Reading a minibinder interface on a DNA methyltransferase

A phenylalanine sits among methionine, isoleucine and leucine side chains on the helices of this site, next to a short strand and several loops. The target is a bacterial adenine-specific, site-specific DNA methyltransferase, and the binder is a 71-residue miniprotein. Every structure here, like every gain or loss of binding, comes from computation and not from experiment.

Target sequence: MSSGLWDEIGARMRSHGYMKGVERTVERVRRNGEIFTPTDLVIEMIREIPLNDLGPGRTVLDPACGDGQFLVAAKWVKILHHGMREADALTDIYGIDIMRDNVELCRLRLGGGTIVVGDTLQPMRRLREQSEEDRRTMLALFGDSTEPQTLSDFADEELAVS

Starting binder: MVRLLAERDDHAIFRIENDDGDVFPVFVKLSRFSEKEQEILEEILQFASDQPFASLSDLLKALREFLKKMR

Computed backbone of the complex, before any changes:
């Protein structure tokens, strides 16, 4: 339950399809003299979370998730330790990042969850690369109780992006 | 209640617990916050955790309001 769990999570995080974002980070860390890979750092930190805090129905948030390293680790704790089905684990997982490329990679790595393009420090701000759906999610999450404008208003805004 | 569980380089993990025992681990990349915000980050999260929350949205609404006051 201890080191075997974390070795398996690390292996899942290092799968070849997920490594492009992590490989860029690994090279930067090694050039700067760091001895940890990004995956090893994530595992070291996530082990400090009591395992029951990542149990079923316990929401996990990364408000600047990048390519999703912490969220992927949290997903595998829920699946491997708590025995959750993947779909159920993903309903607990939330991520926000300002960079569309990061959000797309995070979604690919997780296979789900609520992962959106947004600016957590200015959550009501419309971002150029933010989809209409992600904007609605940000507004809903951060409590804009003002009724959203009509769908035609959003469609007009998208058409005028250029 | 907010506790810092781990901090390494540019990353921190906070544990937010309400009075009912619901827990929200929050992963934070510290460089996304100003130096002022980093110094009081635990206070920001404590303010949010003191709100009656039943969902992540309630917590994020409280965080939004606290950040507005900090600026």

Each round makes its mutations in the working design, meaning the best binder so far, and is compared with it.

1. Q: What follows from E7D in the binder's first strand, together with R71Q at its C-terminus? A: Predicted binding is about the same, so neither is kept. Either acid at position 7 only grazes target M45. Binder R71 hydrogen-bonds to the backbone of target L121, whereas Q71 finds no lasting partner, and binder R64 also loses its bond to the backbone of target F142. These bonds seem dispensable here.

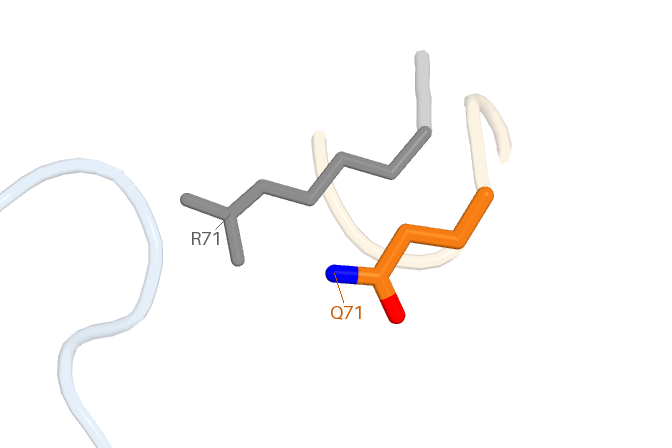
R71Q, with the old binder laid onto the new pose, shows the old side chain in gray and the new in orange; target residues, blue in these close-ups, are too distant to be drawn. Each close-up shows one of several predicted models, with close polar atoms joined by dashes; the discussion ignores those that don't recur across predictions.

2. Q: How does S57L, in the binder's second helix, fare? A: It leaves predicted binding essentially level and is not adopted. Serine hydrogen-bonds to the backbone of target A140 and L141, while leucine rests against L141. A nonpolar contact may simply be standing in for the polar ones.

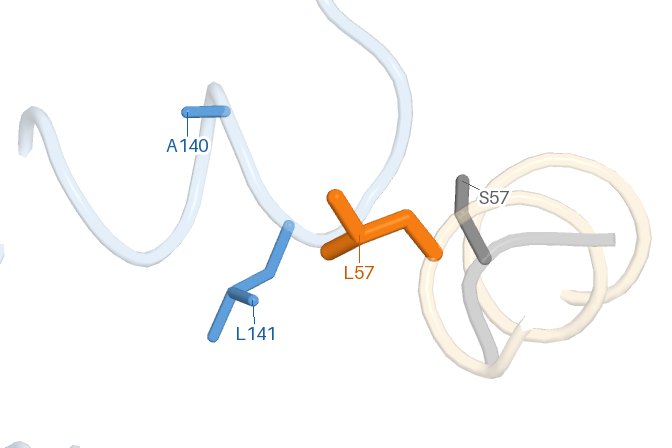
S57L is shown with target A140 and L141.

3. Q: What does L60V, further along that helix, do? A: Predicted binding is weaker, and the mutation is dropped. Binder L60 lies against target L141 and F142, but with valine the complex cannot be modelled reliably. Valine is shorter and less comfortable in a helix, so it probably serves this hydrophobic patch poorly.

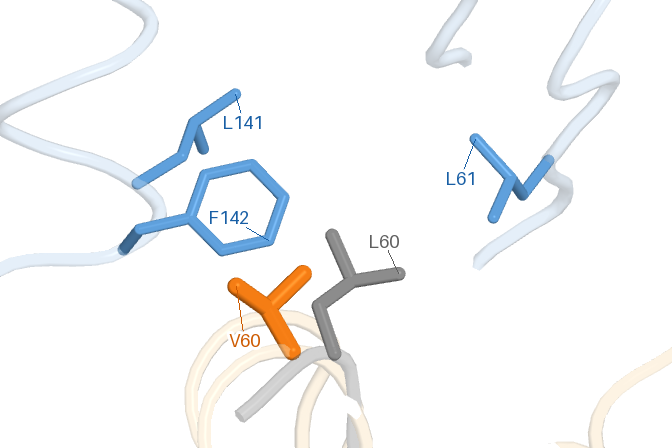
L60V is shown with target L61, L141 and F142.

4. Q: What comes of R8K in the first strand, paired with S57A in the second helix? A: There is no real change in predicted binding, and the working design stands. Like arginine, K8 lies along target L41, E44 and M45 and forms a salt bridge with E44. A57 gives up serine's hydrogen bonds and just brushes target L141, again suggesting that those bonds matter little.

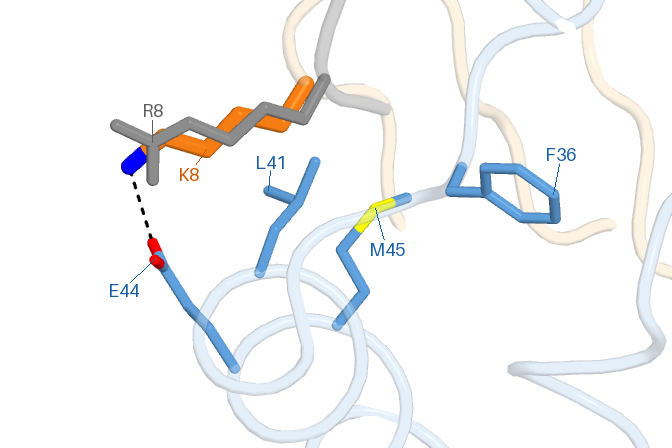
R8K is shown with target F36, L41, E44 and M45.

5. Q: What happens when E7D is combined with H11E in the second strand? A: The pair weakens predicted binding and is discarded. Binder E7 is marginal to the interface, while H11 rests on target M45 and F70; the variant has no trustworthy placement. Since E7D was tolerated in round 1, suspicion falls on a charge beside those nonpolar residues, though H11E is not tested alone.

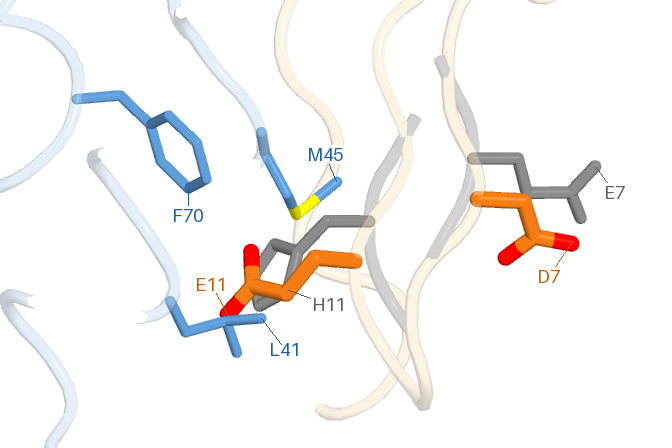
H11E and E7D are shown with target L41, M45 and F70.

6. Q: How does the binder respond to I13M in the second strand plus S57E in the second helix? A: Its predicted binding is weaker, so both are set aside. Binder I13 nestles among target M45, I49 and F70, and the variant yields no dependable model. Flexible methionine may fit less snugly, or glutamate may be unwelcome near the backbone carbonyls of target A140 and L141. The two effects cannot be separated.

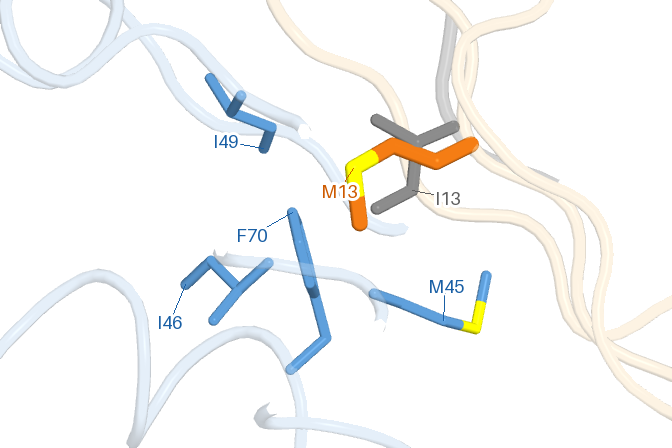
I13M is shown with target M45, I46, I49 and F70.

7. Q: What is the effect of F27V, in the third strand? A: Predicted binding weakens, and phenylalanine stays. The ring of binder F27 touches target I49, V60, D62, F70 and L71, while its backbone pairs with target L61. With valine, no convincing complex emerges. Valine suits a strand, but it likely leaves much of this pocket empty.

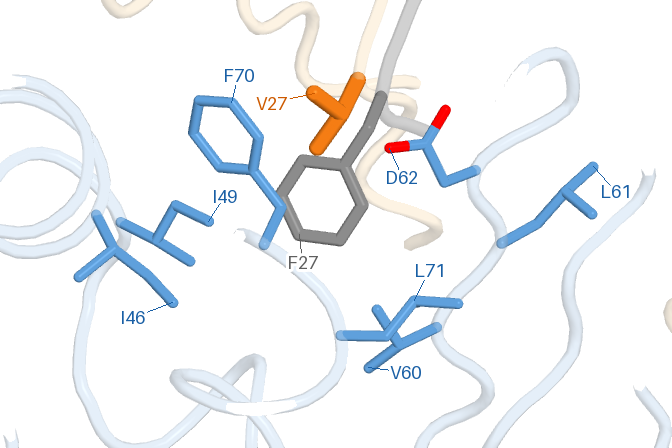
F27V is shown with target I46, I49, V60, L61, D62, F70 and L71.

8. Q: And if F27V comes with A6F in the first strand? A: Weaker predicted binding is the result, and neither is retained. Binder A6 sits against target M45 and E48, and the variant's position on the target is again uncertain. A new ring here does not make up for the one removed. Because F27V is harmful alone, little can be said about A6F itself.

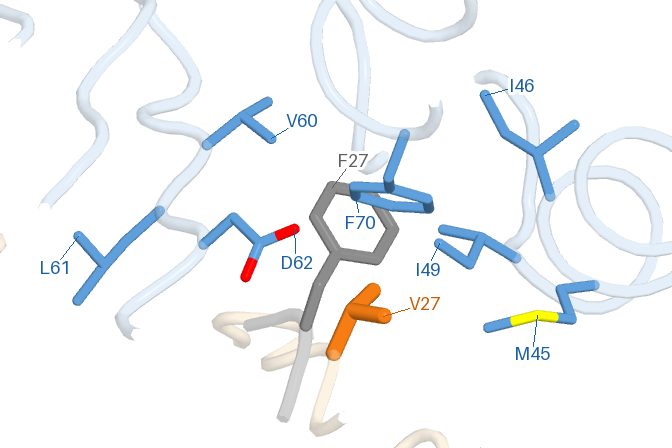
F27V is shown with target M45, I46, I49, V60, L61, D62 and F70.

9. Q: What does the charge reversal R15E, in the second strand, bring? A: Predicted binding is stronger, and R15E enters the working design. Arginine forms a salt bridge with target D53; glutamate still touches D53 but sets like charges side by side, so this local contact does not explain the gain. Elsewhere, binder P25, F27 and L41 pick up target V60, A74 and L121 respectively, while binder L56 loses target T59 and R64 loses its bond to target F142. A small reseating may be responsible.

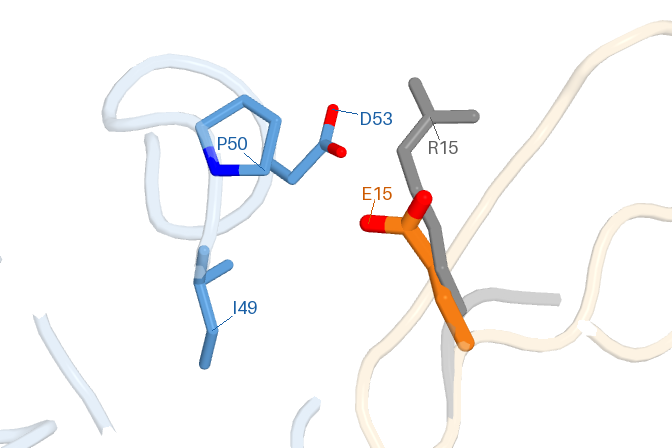
R15E is shown with target I49, P50 and D53.

10. Q: How does P25K, in the third strand, turn out? A: It gives weaker predicted binding and is rejected. Proline presses on target I49 and V60 and pairs its backbone with target L61. Lysine keeps that pairing and adds a backbone bond to target T59 and a salt bridge to D53, but leaves I49 and V60. Binder L5, A6 and R8 also lose contacts. The added polar bonds apparently do not repay the lost packing.

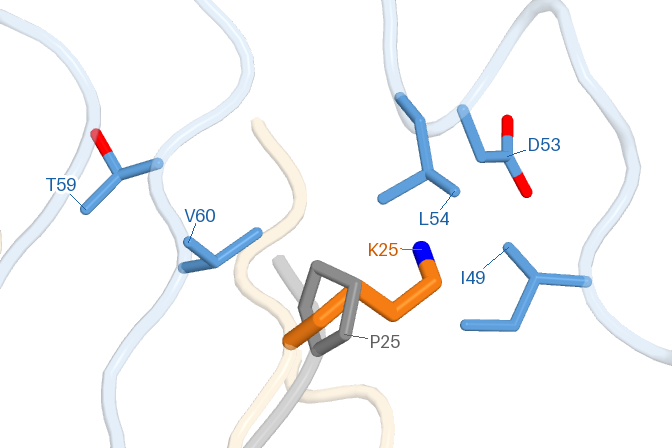
P25K is shown with target I49, D53, L54, T59 and V60.

11. Q: What results from L56I, near the start of the second helix? A: Predicted binding strengthens, and the mutation is carried forward. In the working design, leucine touches only target Y94, whereas isoleucine reaches T59 and L61 as well. Binder S57 and K61 also settle against target L141 and F142 respectively. Branching nearer the backbone seems to match this strand surface better.

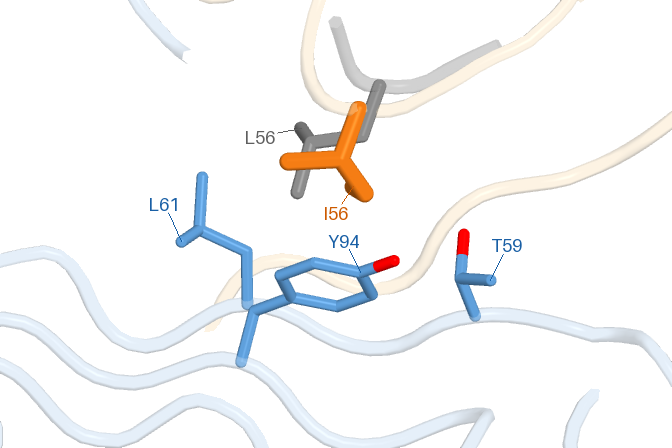
L56I is shown with target T59, L61 and Y94.

12. Q: What about E37K, in the binder's first helix? A: The prediction is for weaker binding, so glutamate remains. Binder E37 leans on target L121, but lysine holds no steady contact, and binder A6 slips off target M45. Lost packing may contribute, although no salt bridge to the target is broken and the contacts say little about charge.

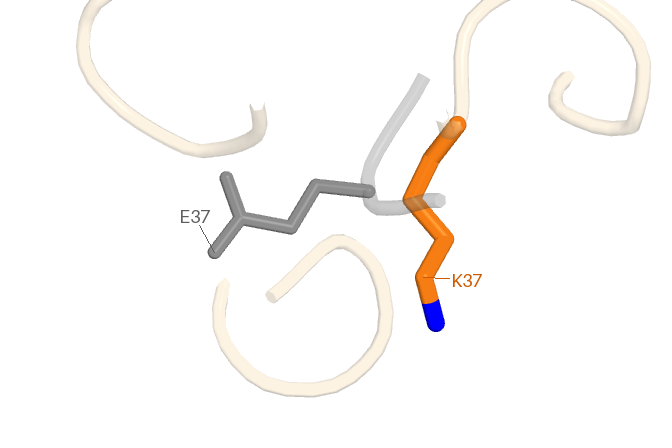
E37K is shown with the old binder laid onto the new pose and no target residue near enough to draw.

13. Q: What does I13Q, in the second strand, do? A: Predicted binding is far weaker, and the mutation is discarded. Isoleucine fits against target M45, I49 and F70, while the glutamine variant cannot be placed with confidence. Its amide would probably be stranded on a greasy surface. Together with round 6, this hints that position 13 prefers a compact, branched hydrophobe.

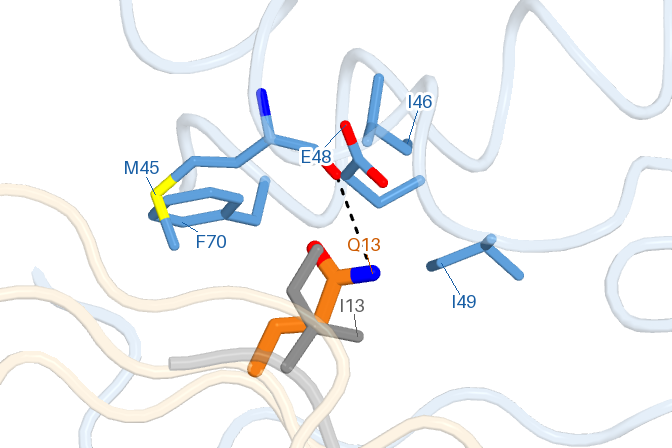
I13Q is shown with target M45, I46, E48, I49 and F70.

14. Q: How do E37Y in the first helix and R64Y in the second fare together? A: They weaken predicted binding and are not kept. Y37, like K37 before it, loses hold of target L121. Binder R64 lies across target P123, M124 and F142 and hydrogen-bonds to the F142 backbone, whereas Y64 touches only L121 and P123. Binder I13 and F27 also lose target F70 and V60 respectively. Either mutation could be responsible.

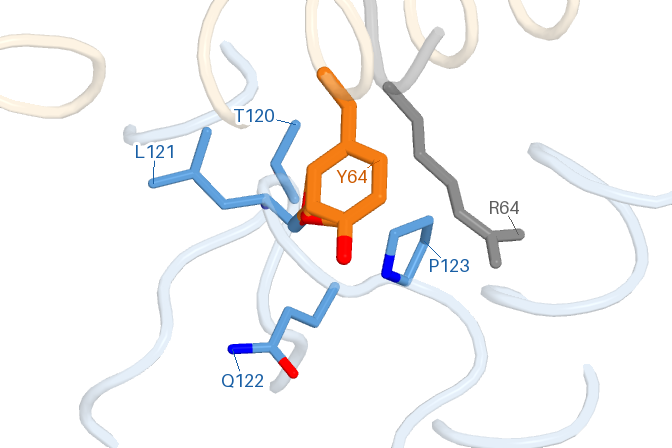
R64Y is shown with target T120, L121, Q122 and P123, with the old binder laid onto the new pose.

15. Q: What follows from H11N in the second strand with V23R in the third? A: Stronger binding is predicted, and both join the working design. Asparagine keeps histidine's contacts with target M45 and F70 and adds a hydrogen bond to target T37, without the charge tried in round 5. Binder V23 touches target D53 and R58; R23 keeps only D53, while binder F24 takes up target R58 and T59. The new bond is a plausible contributor, but neither mutation is tested alone.

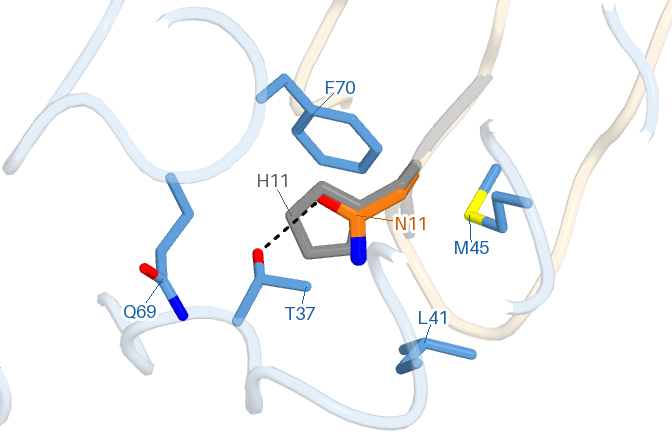
H11N is shown with target T37, L41, M45, Q69 and F70.

16. Q: What is the outcome of P25V, in the third strand? A: Predicted binding comes out weaker, and proline is retained. Valine keeps target I49, touches D53 and, like lysine, adds a backbone bond to T59 while losing V60. Binder R23 gains a salt bridge to target D53, but binder N11, I13 and D22 lose their links to target T37, F70 and R58 respectively. Proline may hold the strand in a shape that suits the rest of the interface.

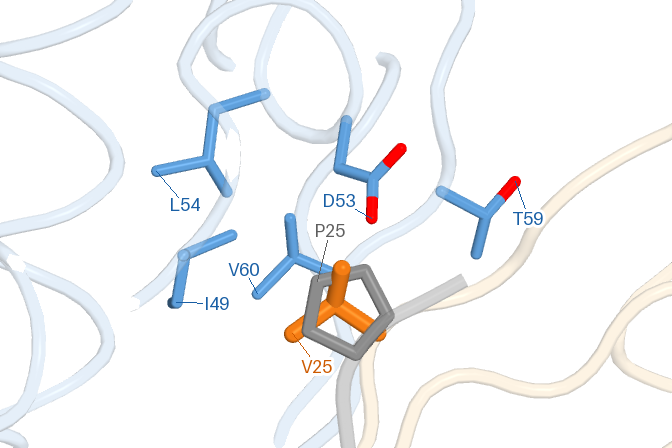
P25V is shown with target I49, D53, L54, T59 and V60.

17. Q: And if P25V is accompanied by D9E, in the loop between the first two strands? A: This too weakens predicted binding, leaving the working design unchanged. Either acid at position 9 barely reaches target L41. V25 now touches target L54 too, but still lacks V60, and binder N11, I13 and D22 lose the same links. The close resemblance to round 16 points to P25V.

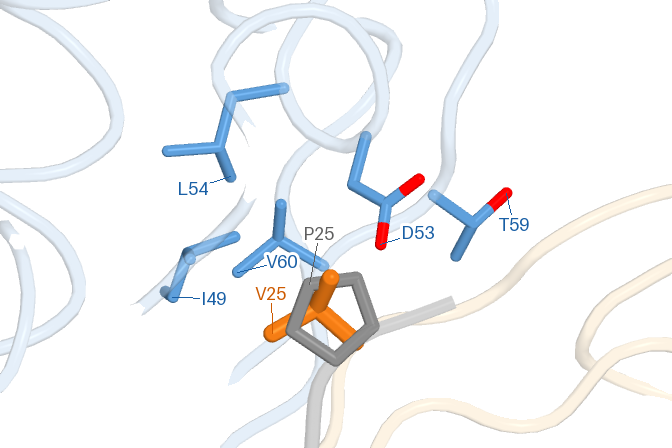
P25V, here accompanied by D9E, is shown with target I49, D53, L54, T59 and V60.

The best design carries H11N, R15E, V23R and L56I. Its predicted binding is far stronger than that of the starting binder, and its interface is modelled with confidence.

Final binder: MVRLLAERDDNAIFEIENDDGDRFPVFVKLSRFSEKEQEILEEILQFASDQPFASISDLLKALREFLKKMR

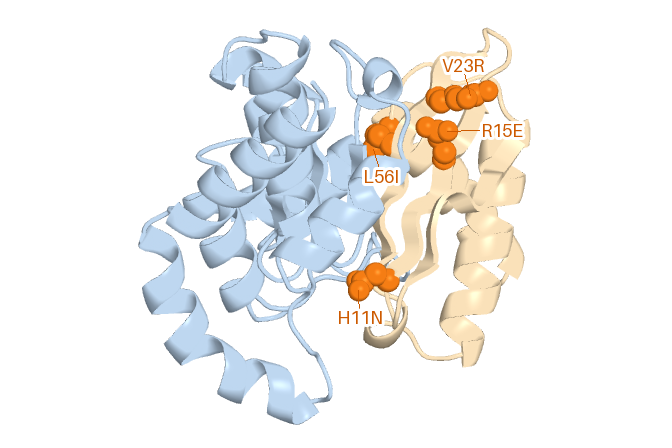
The final complex shows the target in pale blue, the binder in pale orange and the side chains that differ from the start as orange spheres.

What this target wants, as far as the predictions go, is close nonpolar packing around a paired strand. They favor a large aromatic at binder position 27 for the pocket around target I49, V60, F70 and L71, isoleucine at 13 against target M45, I49 and F70, and proline at 25 against target I49 and V60. The backbones at 25 and 27 pair with target L61. On the second helix, they favor isoleucine at 56 for target T59, L61 and Y94, and leucine at 60 for target L141 and F142.

Around that core, the favored design has a neutral amide at 11 reaching target T37, glutamate at 15 and 37, and arginine at 23 and 64, although the evidence for 11, 23 and 64 comes only from paired mutations. Position 8 appears to accept either arginine or lysine opposite target E44, and 57 accepts serine, alanine or leucine.

The predictions argue against shrinking 27 or 60, making 13 polar, replacing the proline at 25, putting lysine at 37 and, less certainly, putting an acid at 11. They also discourage trading packing for a salt bridge to target D53: the variants that gain one have weaker predicted binding, and the one that gives it up has stronger.